Antibody Fv substitutions against a bacterial DUF433 domain-containing protein

The surface that this antibody Fv covered on its target, a bacterial DUF433 domain-containing protein, centered on short strands and their adjoining loops. A hydrophobic patch there was bordered by charged side chains and flanked by helices. All structures were computed, and every binding outcome was a prediction drawn from a modeled interface, not a measurement.

Target sequence: MQLEDYFDFLAPDDIRLKGTRVGIETILYDFIHRCRTPEAIAQSYPSLSLEQVYATILYYLHNQEAVSAYLADWMEWSHQRREEQRQNPPPQVLKLRQLKAEKAASQ

Starting Fv: VH: QVQLVQSGAEVKKPGASVKVSCKASGYTFTNNLIHWVRQAPGQGLEWIGYISPSSGDTYYNQKFKNRVTMTRDTSTSTAYMELSRLRSEDTAVYYCAREWYDASRRLFAMDIWGQGTTLTVSS VL: DIQMTQSPSSLSASVGDRVTITCKASQSLLANGNNYLNWYQQKPGKAPKLLIYAASNLQSGVPSRFSGSGSGTDFTLTISPVQAEDFATYYCQQSLQKARTFGAGTKLELK

In silico complex, binder last:
Amino acid sequence: MQLEDYFDFLAPDDIRLKGTRVGIETILYDFIHRCRTPEAIAQSYPSLSLEQVYATILYYLHNQEAVSAYLADWMEWSHQRREEQRQNPPPQVLKLRQLKAEKAASQ
Amino acid sequence: QVQLVQSGAEVKKPGASVKVSCKASGYTFTNNLIHWVRQAPGQGLEWIGYISPSSGDTYYNQKFKNRVTMTRDTSTSTAYMELSRLRSEDTAVYYCAREWYDASRRLFAMDIWGQGTTLTVSS
Amino acid sequence: DIQMTQSPSSLSASVGDRVTITCKASQSLLANGNNYLNWYQQKPGKAPKLLIYAASNLQSGVPSRFSGSGSGTDFTLTISPVQAEDFATYYCQQSLQKARTFGAGTKLELK
């Protein structure tokens, strides 16, 4: 069984745990930015096994640059969507990448 | 050998529905997305949508979202596309295609195509 | 959705010529160090066939006279030298977004 067999690759910006609708960004945001343990993450999502959570973390560790970019893009998209729901303020407001958020760079 | 074999040609009247099948063989059906692409006579390729055979999740071109339904049967390794409320403009060849991916580089390409199913919609 | 613009819509060539087909995306296809642009060949009455993936990688079994280049928004398919079996329609396609999109096609005809 290869690590990639745990996932359903739908698009470069949409990677899900196979057999579920849960995106890896959900798990990785909880792990990286909310500092949740794998065990706590698995308890929070009834459709996931602890094995699937660890597989996602391992995929991240093996592909850190690409997956960090994936997660950063998802966070930027999510921020923009919330701002649009609040009435489309002048678009230039954010632009940036402070989504940087977070950045693994300080690691 | 990896192949996708589609159901035969269909002739329908406006307002009817059609369901095209796409049977996969030679690989693990649940490992790859199946896309549906159509081509009207003398025209280019138009993407309709995809289905994940693993989860059943779909994503449709907005043009077709209210008229297309994609399903699959994992026990027969068969994908289906149903198009409803047919119009003469739906006259086309309909292809299914497997999308290959490279998980480490996250690359995606439609490497295996079915032979096509001709749909004619006429009064 | 990302729009793909191919040019020319058709061109004529002789066997032995070098031909260049271009494809322009409405936004960059470069992400994660990759260009999410594929090229397909389609002969009349046949299904499309994958030629090139990720802008420049030849699919297995595709002759080396086909090459792809470009990055970001501008991509090129080059056939040199053109052979008799290469007269077909060529499509670019982006795979960056969930909604994949194709160019309108470029028909390569025998002069």
């Amino acid at each position: 069984m290869q690590l990639e067999d745990y996932f359903d690759f739908l698009a470069p910006d949409d990677i899900r745990l196979k057999g579920t609708r849960v995106g890896i960004e959900t798990i990785l945001y909880d792990f990286i930015h909310r500092c949740r343990t794998p065990e706590a993450i698995a308890q929070s999502y009834p459709s996931l096994s602890l094995e699937q959570v660890y597989a996602t973390i391992l995929y991240y560790l093996h592909n850190q640059e690409a997956v960090s970019a994936y997660l950063a893009d998802w966070m930027e998209w999510s921020h923009q969507r919330r701002e649009e729901q609040r009435q489309n303020p002048p678009p230039q407001v954010l632009k940036l990448r402070q989504l940087k958020a977070e950045k693994a760079a300080s690691q | 050998q990896v192949q996708l074999v589609q159901s035969g040609a269909e002739v329908k009247k406006p307002g009817a529905s059609v369901k095209v099948s796409c049977k996969a063989s030679g690989y693990t059906f649940t490992n790859n997305l199946i896309h549906w692409v159509r081509q009207a006579p003398g025209q280019g390729l138009e993407w309709i949508g995809y289905i994940s055979p693993s989860s059943g999740d779909t994503y449709y071109n907005q043009k077709f979202k209210n008229r297309v339904t994609m399903t699959r049967d994992t026990s027969t390794s068969t994908a289906y596309m149903e198009l409803s409320r047919l119009r003469s403009e739906d006259t086309a060849v309909y292809y299914c295609a497997r999308e290959w991916y490279d998980a480490s580089r996250r690359l995606f390409a439609m490497d295996i195509w079915g032979q096509g199913t001709t749909l004619t919609v006429s009064s | 959705d990302i729009q793909m613009t191919q040019s020319p819509s058709s061109l004529s060539a002789s066997v032995g010529d070098r031909v260049t087909i271009t494809c322009k995306a409405s936004q960059s296809l470069l992400a994660n160090g990759n260009n999410y642009l594929n090229w397909y060949q389609q002969k009349p009455g046949k299904a499309p066939k994958l030629l090139i993936y990720a802008a420049s990688n030849l699919q297995s079994g595709v002759p080396s006279r086909f090459s792809g280049s470009g990055s970001g928004t501008d991509f090129t398919l080059t056939i040199s030298p053109v052979q008799a079996e290469d007269f077909a329609t060529y499509y670019c396609q982006q795979s960056l977004q969930k909604a994949r999109t194709f160019g309108a096609g470029t028909k390569l005809e025998l002069k």

Binder residues carry the prefix HC (heavy chain) or LC (light chain) and are numbered sequentially along each chain, while unprefixed residues belong to the target. At the start, CDR-H3 lay against F9, A11 and P12, HC L33 and HC Y50 covered L10, and HC D57 formed salt bridges with R16 and R21. Each trial was built on and compared with the best design so far, called the parent.

1. The HC N31L + HC Y50R mutant was predicted to bind about as well as the parent, which was retained. In CDR-H1, leucine gave up a hydrogen bond to K18. In CDR-H2, arginine still rested on L10 but brought a positive charge near R16. Neither apparent drawback showed in the combined result.

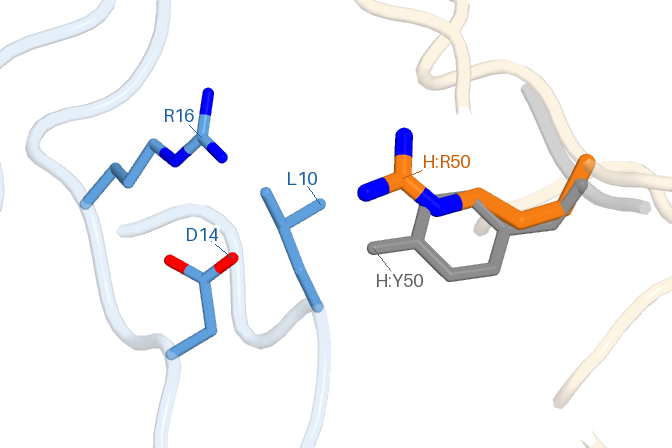
HC Y50R is shown with the old side chain in gray, the new one in orange, and target residues L10, D14 and R16 in blue. Each close-up shows one of several predicted models, with close polar atoms joined by dashes; the description keeps to bonds found in a majority of the models.

2. When HC S55H + HC Y101L was introduced, the predicted complex was weaker, and the pair was dropped. In the parent, HC S55 of CDR-H2 sat against G19 and HC Y101 of CDR-H3 against F9. The mutant could not be placed reliably on the target, leaving the cause open.

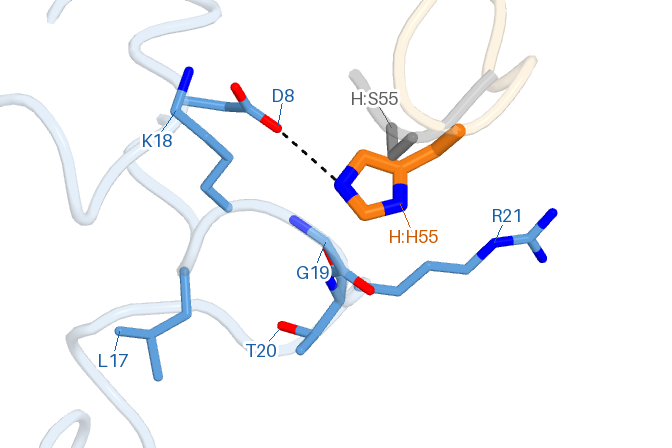
HC S55H is shown with target residue D8 and the stretch from L17 to R21.

3. The modeled complex suggested that HC T30I tightened binding, and this variant became the parent. Threonine and isoleucine alike only grazed K18 from CDR-H1, while HC R106 lost its hydrogen bonds to the backbones of P12 and A66. These contacts did not explain the gain.

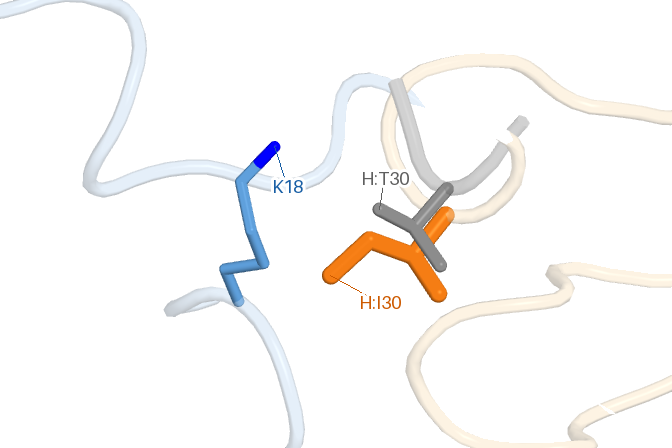
HC T30I is shown beside target residue K18.

4. For HC L33F + LC S95R, the computed verdict was strongly unfavorable, and the parent stayed. HC L33 of CDR-H1 had covered L10, and LC S95 of CDR-L3 had just brushed P12. Larger side chains may have crowded the hydrophobic patch, but the mutant gave no dependable structure to support that inference.

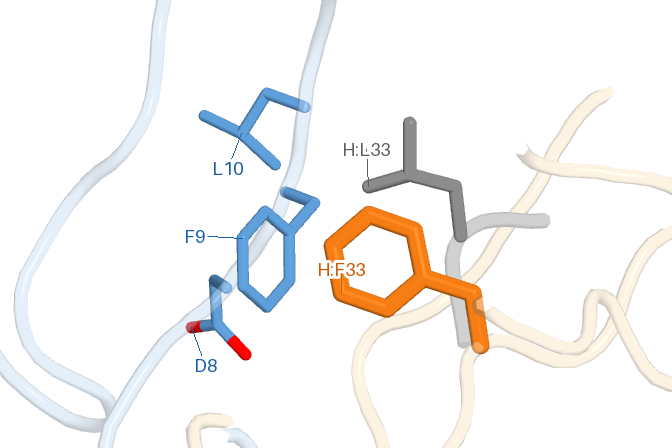
HC L33F is shown with target residues D8, F9 and L10.

5. Predicted binding with HC S52I + HC Y101V improved greatly, and both substitutions were carried forward. In CDR-H2, isoleucine replaced a hydrogen bond to D8 with packing against D8 and L10, while the compact valine kept contact with F9. Hydrogen bonds appeared from HC I30 to K18, HC S54 to G19 and HC A103 to Y59, each involving backbone. HC N31 lost its bond to K18, and light-chain packing against P12 and D14 diminished. The heavy-chain loops may have seated better, though neither substitution could be credited alone.

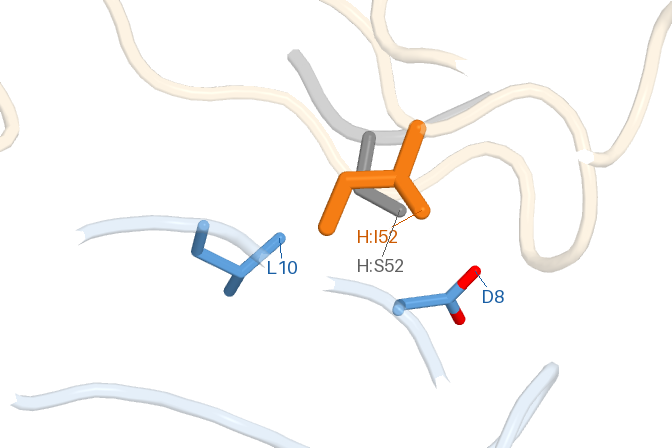
HC S52I is shown with target residues D8 and L10.

6. Modeled binding after HC I52T + HC R106L was better than that of the parent, which this variant replaced. Threonine stayed against D8 but left L10, which HC Y50 now contacted. In the parent's model, HC R106 of CDR-H3 had again bonded to the backbones of P12 and A66, and had leaned on I15 and A66. Leucine gave up the bonds, kept the packing and added F9, while LC N32 reached A69. A nonpolar side chain plausibly suited this site between strands and helix, although its effect was not isolated.

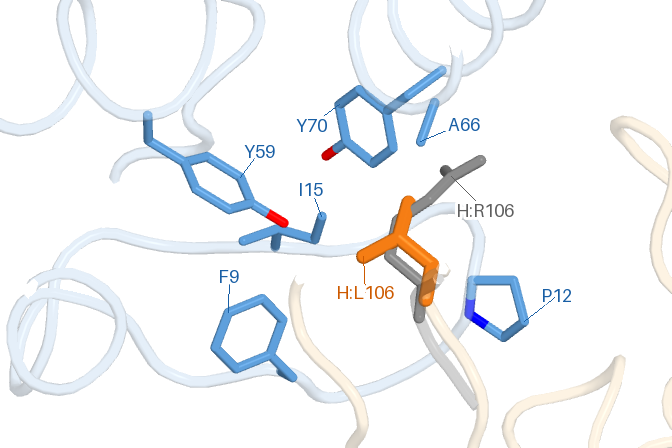
HC R106L is shown among target residues F9, P12, I15, Y59, A66 and Y70.

7. The HC S104Q + HC F108I mutant was expected to bind less avidly than the parent and was set aside. Within CDR-H3, glutamine settled against N63, which serine had hardly reached. Isoleucine kept A11 and P12 but lost F9, and the salt bridge from HC D57 to R16 disappeared. These losses may have outweighed the new contacts, including those of LC K98 with L10 and D14.

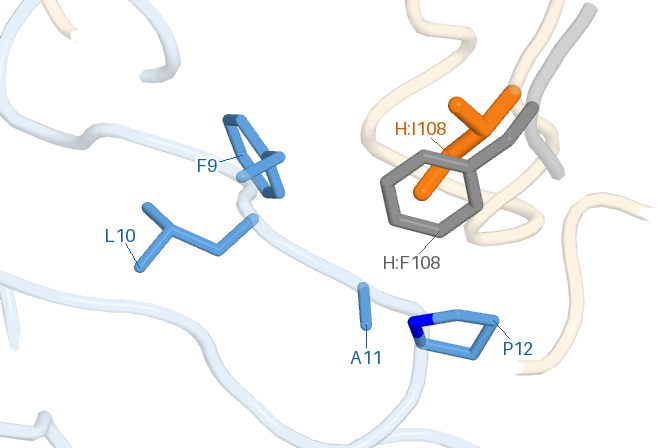
HC F108I is shown with target residues F9, L10, A11 and P12.

8. When LC Y36M was introduced, the predicted complex was about as tight as before, so tyrosine stayed. Both side chains lay against P12 from CDR-L1, and LC N32 added a contact with A66. An aromatic ring therefore seemed unnecessary at this position.

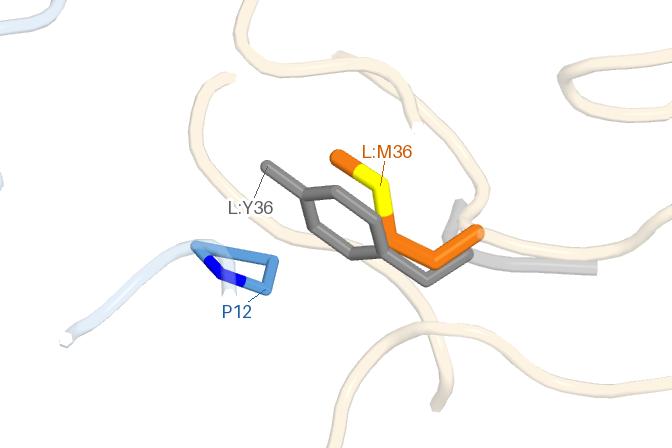
LC Y36M is shown beside target residue P12.

9. The model suggested that HC N31D + HC F108M loosened binding, and the parent was kept. Aspartate traded a hydrogen bond to D5 for a salt bridge with K18, placing its negative charge close to that of D5. Methionine retained the phenylalanine's partners and added L10. Charge repulsion or the loss of a rigid ring could have cost more than the extra contacts returned.

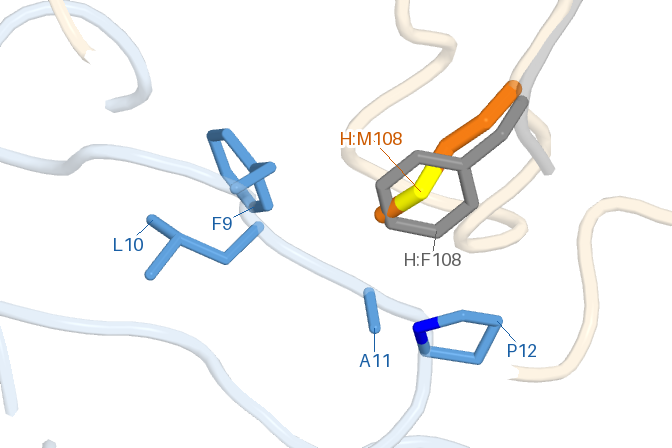
HC F108M is shown with target residues F9, L10, A11 and P12.

10. For HC L33M + HC S104H, the predicted verdict was unfavorable, and neither was adopted. Methionine still covered L10, histidine turned a marginal contact with N63 into a hydrogen bond, and HC F108 gained L10. Nothing in these contacts accounted for the decline.

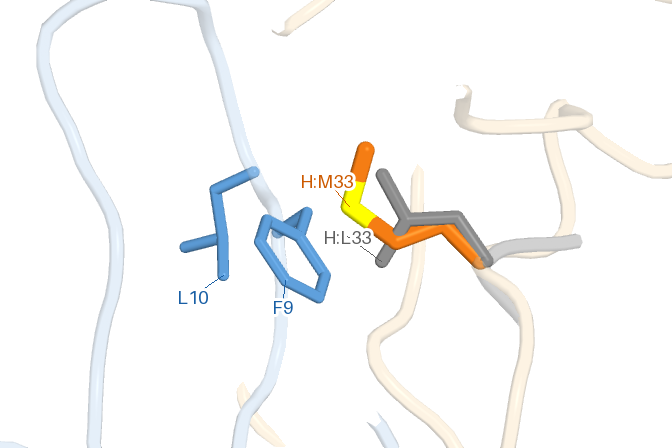
HC L33M is shown with target residues F9 and L10.

11. Computed binding with HC V101N + HC F108T worsened sharply, leaving the parent in place. Asparagine still met F9, but with a polar amide in place of a hydrocarbon. Threonine made no lasting contact where phenylalanine had spanned F9, A11 and P12, and LC N32 lost A69. Reduced nonpolar cover over the patch was a likely cause.

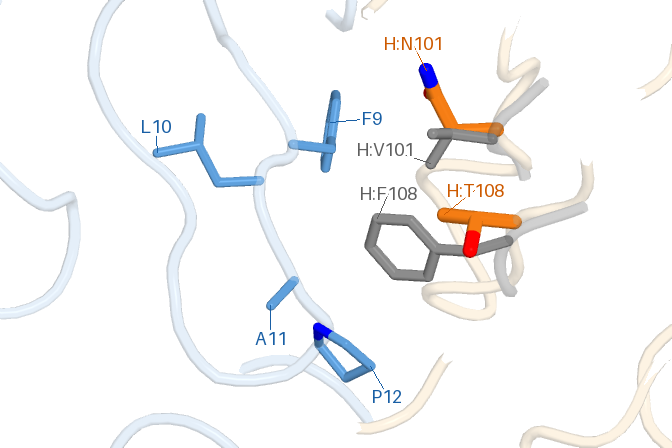
HC V101N + HC F108T is shown with target residues F9, L10, A11 and P12.

12. Predicted binding after HC A103P + HC F108W was worse than that of the parent, and the pair was discarded. Proline preserved alanine's contacts with E4, F9 and Y59. Tryptophan added packing against L10 and a hydrogen bond to the F9 backbone, while HC Y50 lost L10. The bulkier ring or a proline-stiffened CDR-H3 may have carried a cost, but the contacts gave no clear answer.

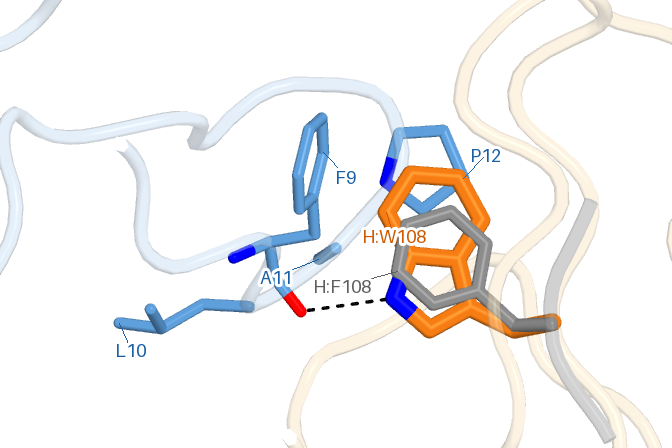
HC F108W is shown with target residues F9, L10, A11 and P12.

13. The HC I30T mutant was expected to bind much as the parent did, so isoleucine remained. Both residues bonded to K18 through their own backbone, which needs no particular side chain. The advantage of isoleucine in trial 3 apparently depended on the surrounding sequence.

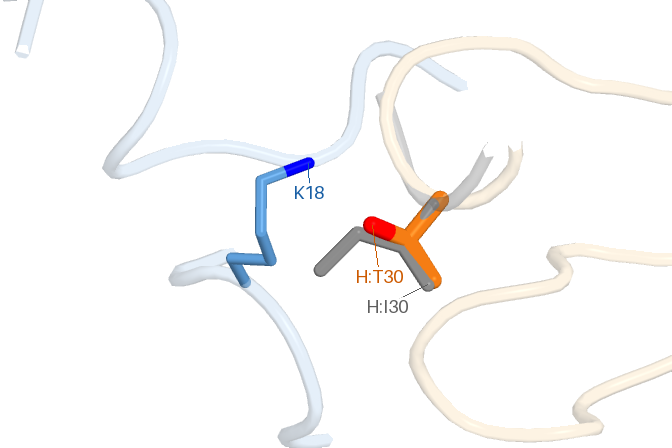
HC I30T is shown beside target residue K18.

14. When HC S54R + LC N32V was introduced, the modeled complex was far weaker, and the parent stood. In CDR-H2, arginine replaced serine's hydrogen bond to D8 with a salt bridge and bonded to the F7 backbone, but sat near the positive K18. In CDR-L1, valine touched A66 as well as A69. Meanwhile HC I30, HC T52 and HC S55 lost their contacts with K18, D8 and G19, respectively, suggesting that the long, charged side chain may have disturbed its neighbors. A role for valine could not be excluded.

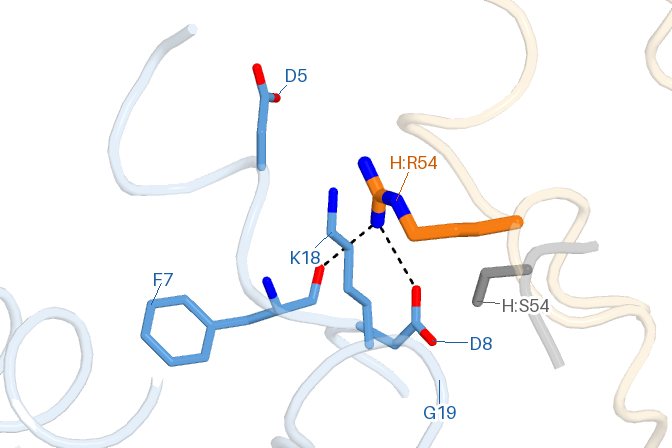
HC S54R is shown among target residues D5, F7, D8, K18 and G19.

The best design overall came from trial 6. It differed from the start by HC T30I + HC S52T + HC Y101V + HC R106L and was predicted to bind far better, with a confidently modeled interface.

Final Fv: VH: QVQLVQSGAEVKKPGASVKVSCKASGYTFINNLIHWVRQAPGQGLEWIGYITPSSGDTYYNQKFKNRVTMTRDTSTSTAYMELSRLRSEDTAVYYCAREWVDASRLLFAMDIWGQGTTLTVSS VL: DIQMTQSPSSLSASVGDRVTITCKASQSLLANGNNYLNWYQQKPGKAPKLLIYAASNLQSGVPSRFSGSGSGTDFTLTISPVQAEDFATYYCQQSLQKARTFGAGTKLELK

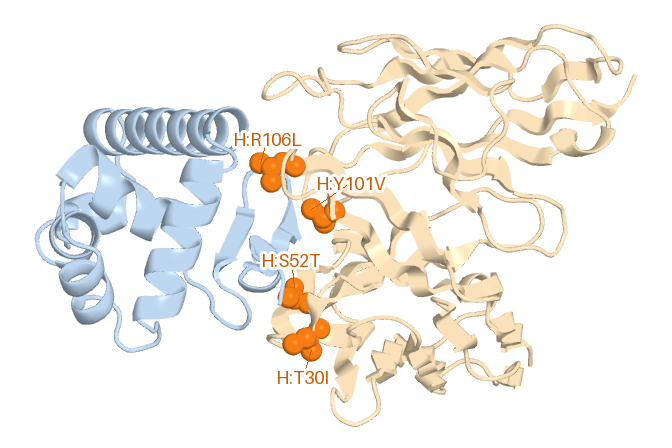
The whole final complex is shown with the target in pale blue, the binder in pale orange, and side chains that differ from the start as orange spheres.

Against this target, the predictions favored nonpolar cover over F9 through P12 and I15: compact HC V101 and HC A103, aliphatic HC L106 and aromatic HC F108, with HC L33 and HC Y50 over L10. Around that core, the favored design kept small polar HC T52, HC S54 and HC S55 near D8, K18 and G19, and neutral HC N31 beside D5. Acidic HC D57 faced R16 and R21, and basic LC K98 faced D14. There was some latitude at HC I30, which tolerated threonine, and at LC Y36, which tolerated methionine.

The predictions disfavored variants that replaced HC F108 or HC L33, or enlarged HC S54, HC S55 or HC S104, though each such change was tested only alongside another. Added contacts alone were a poor guide, particularly where a new salt bridge also brought like charges together.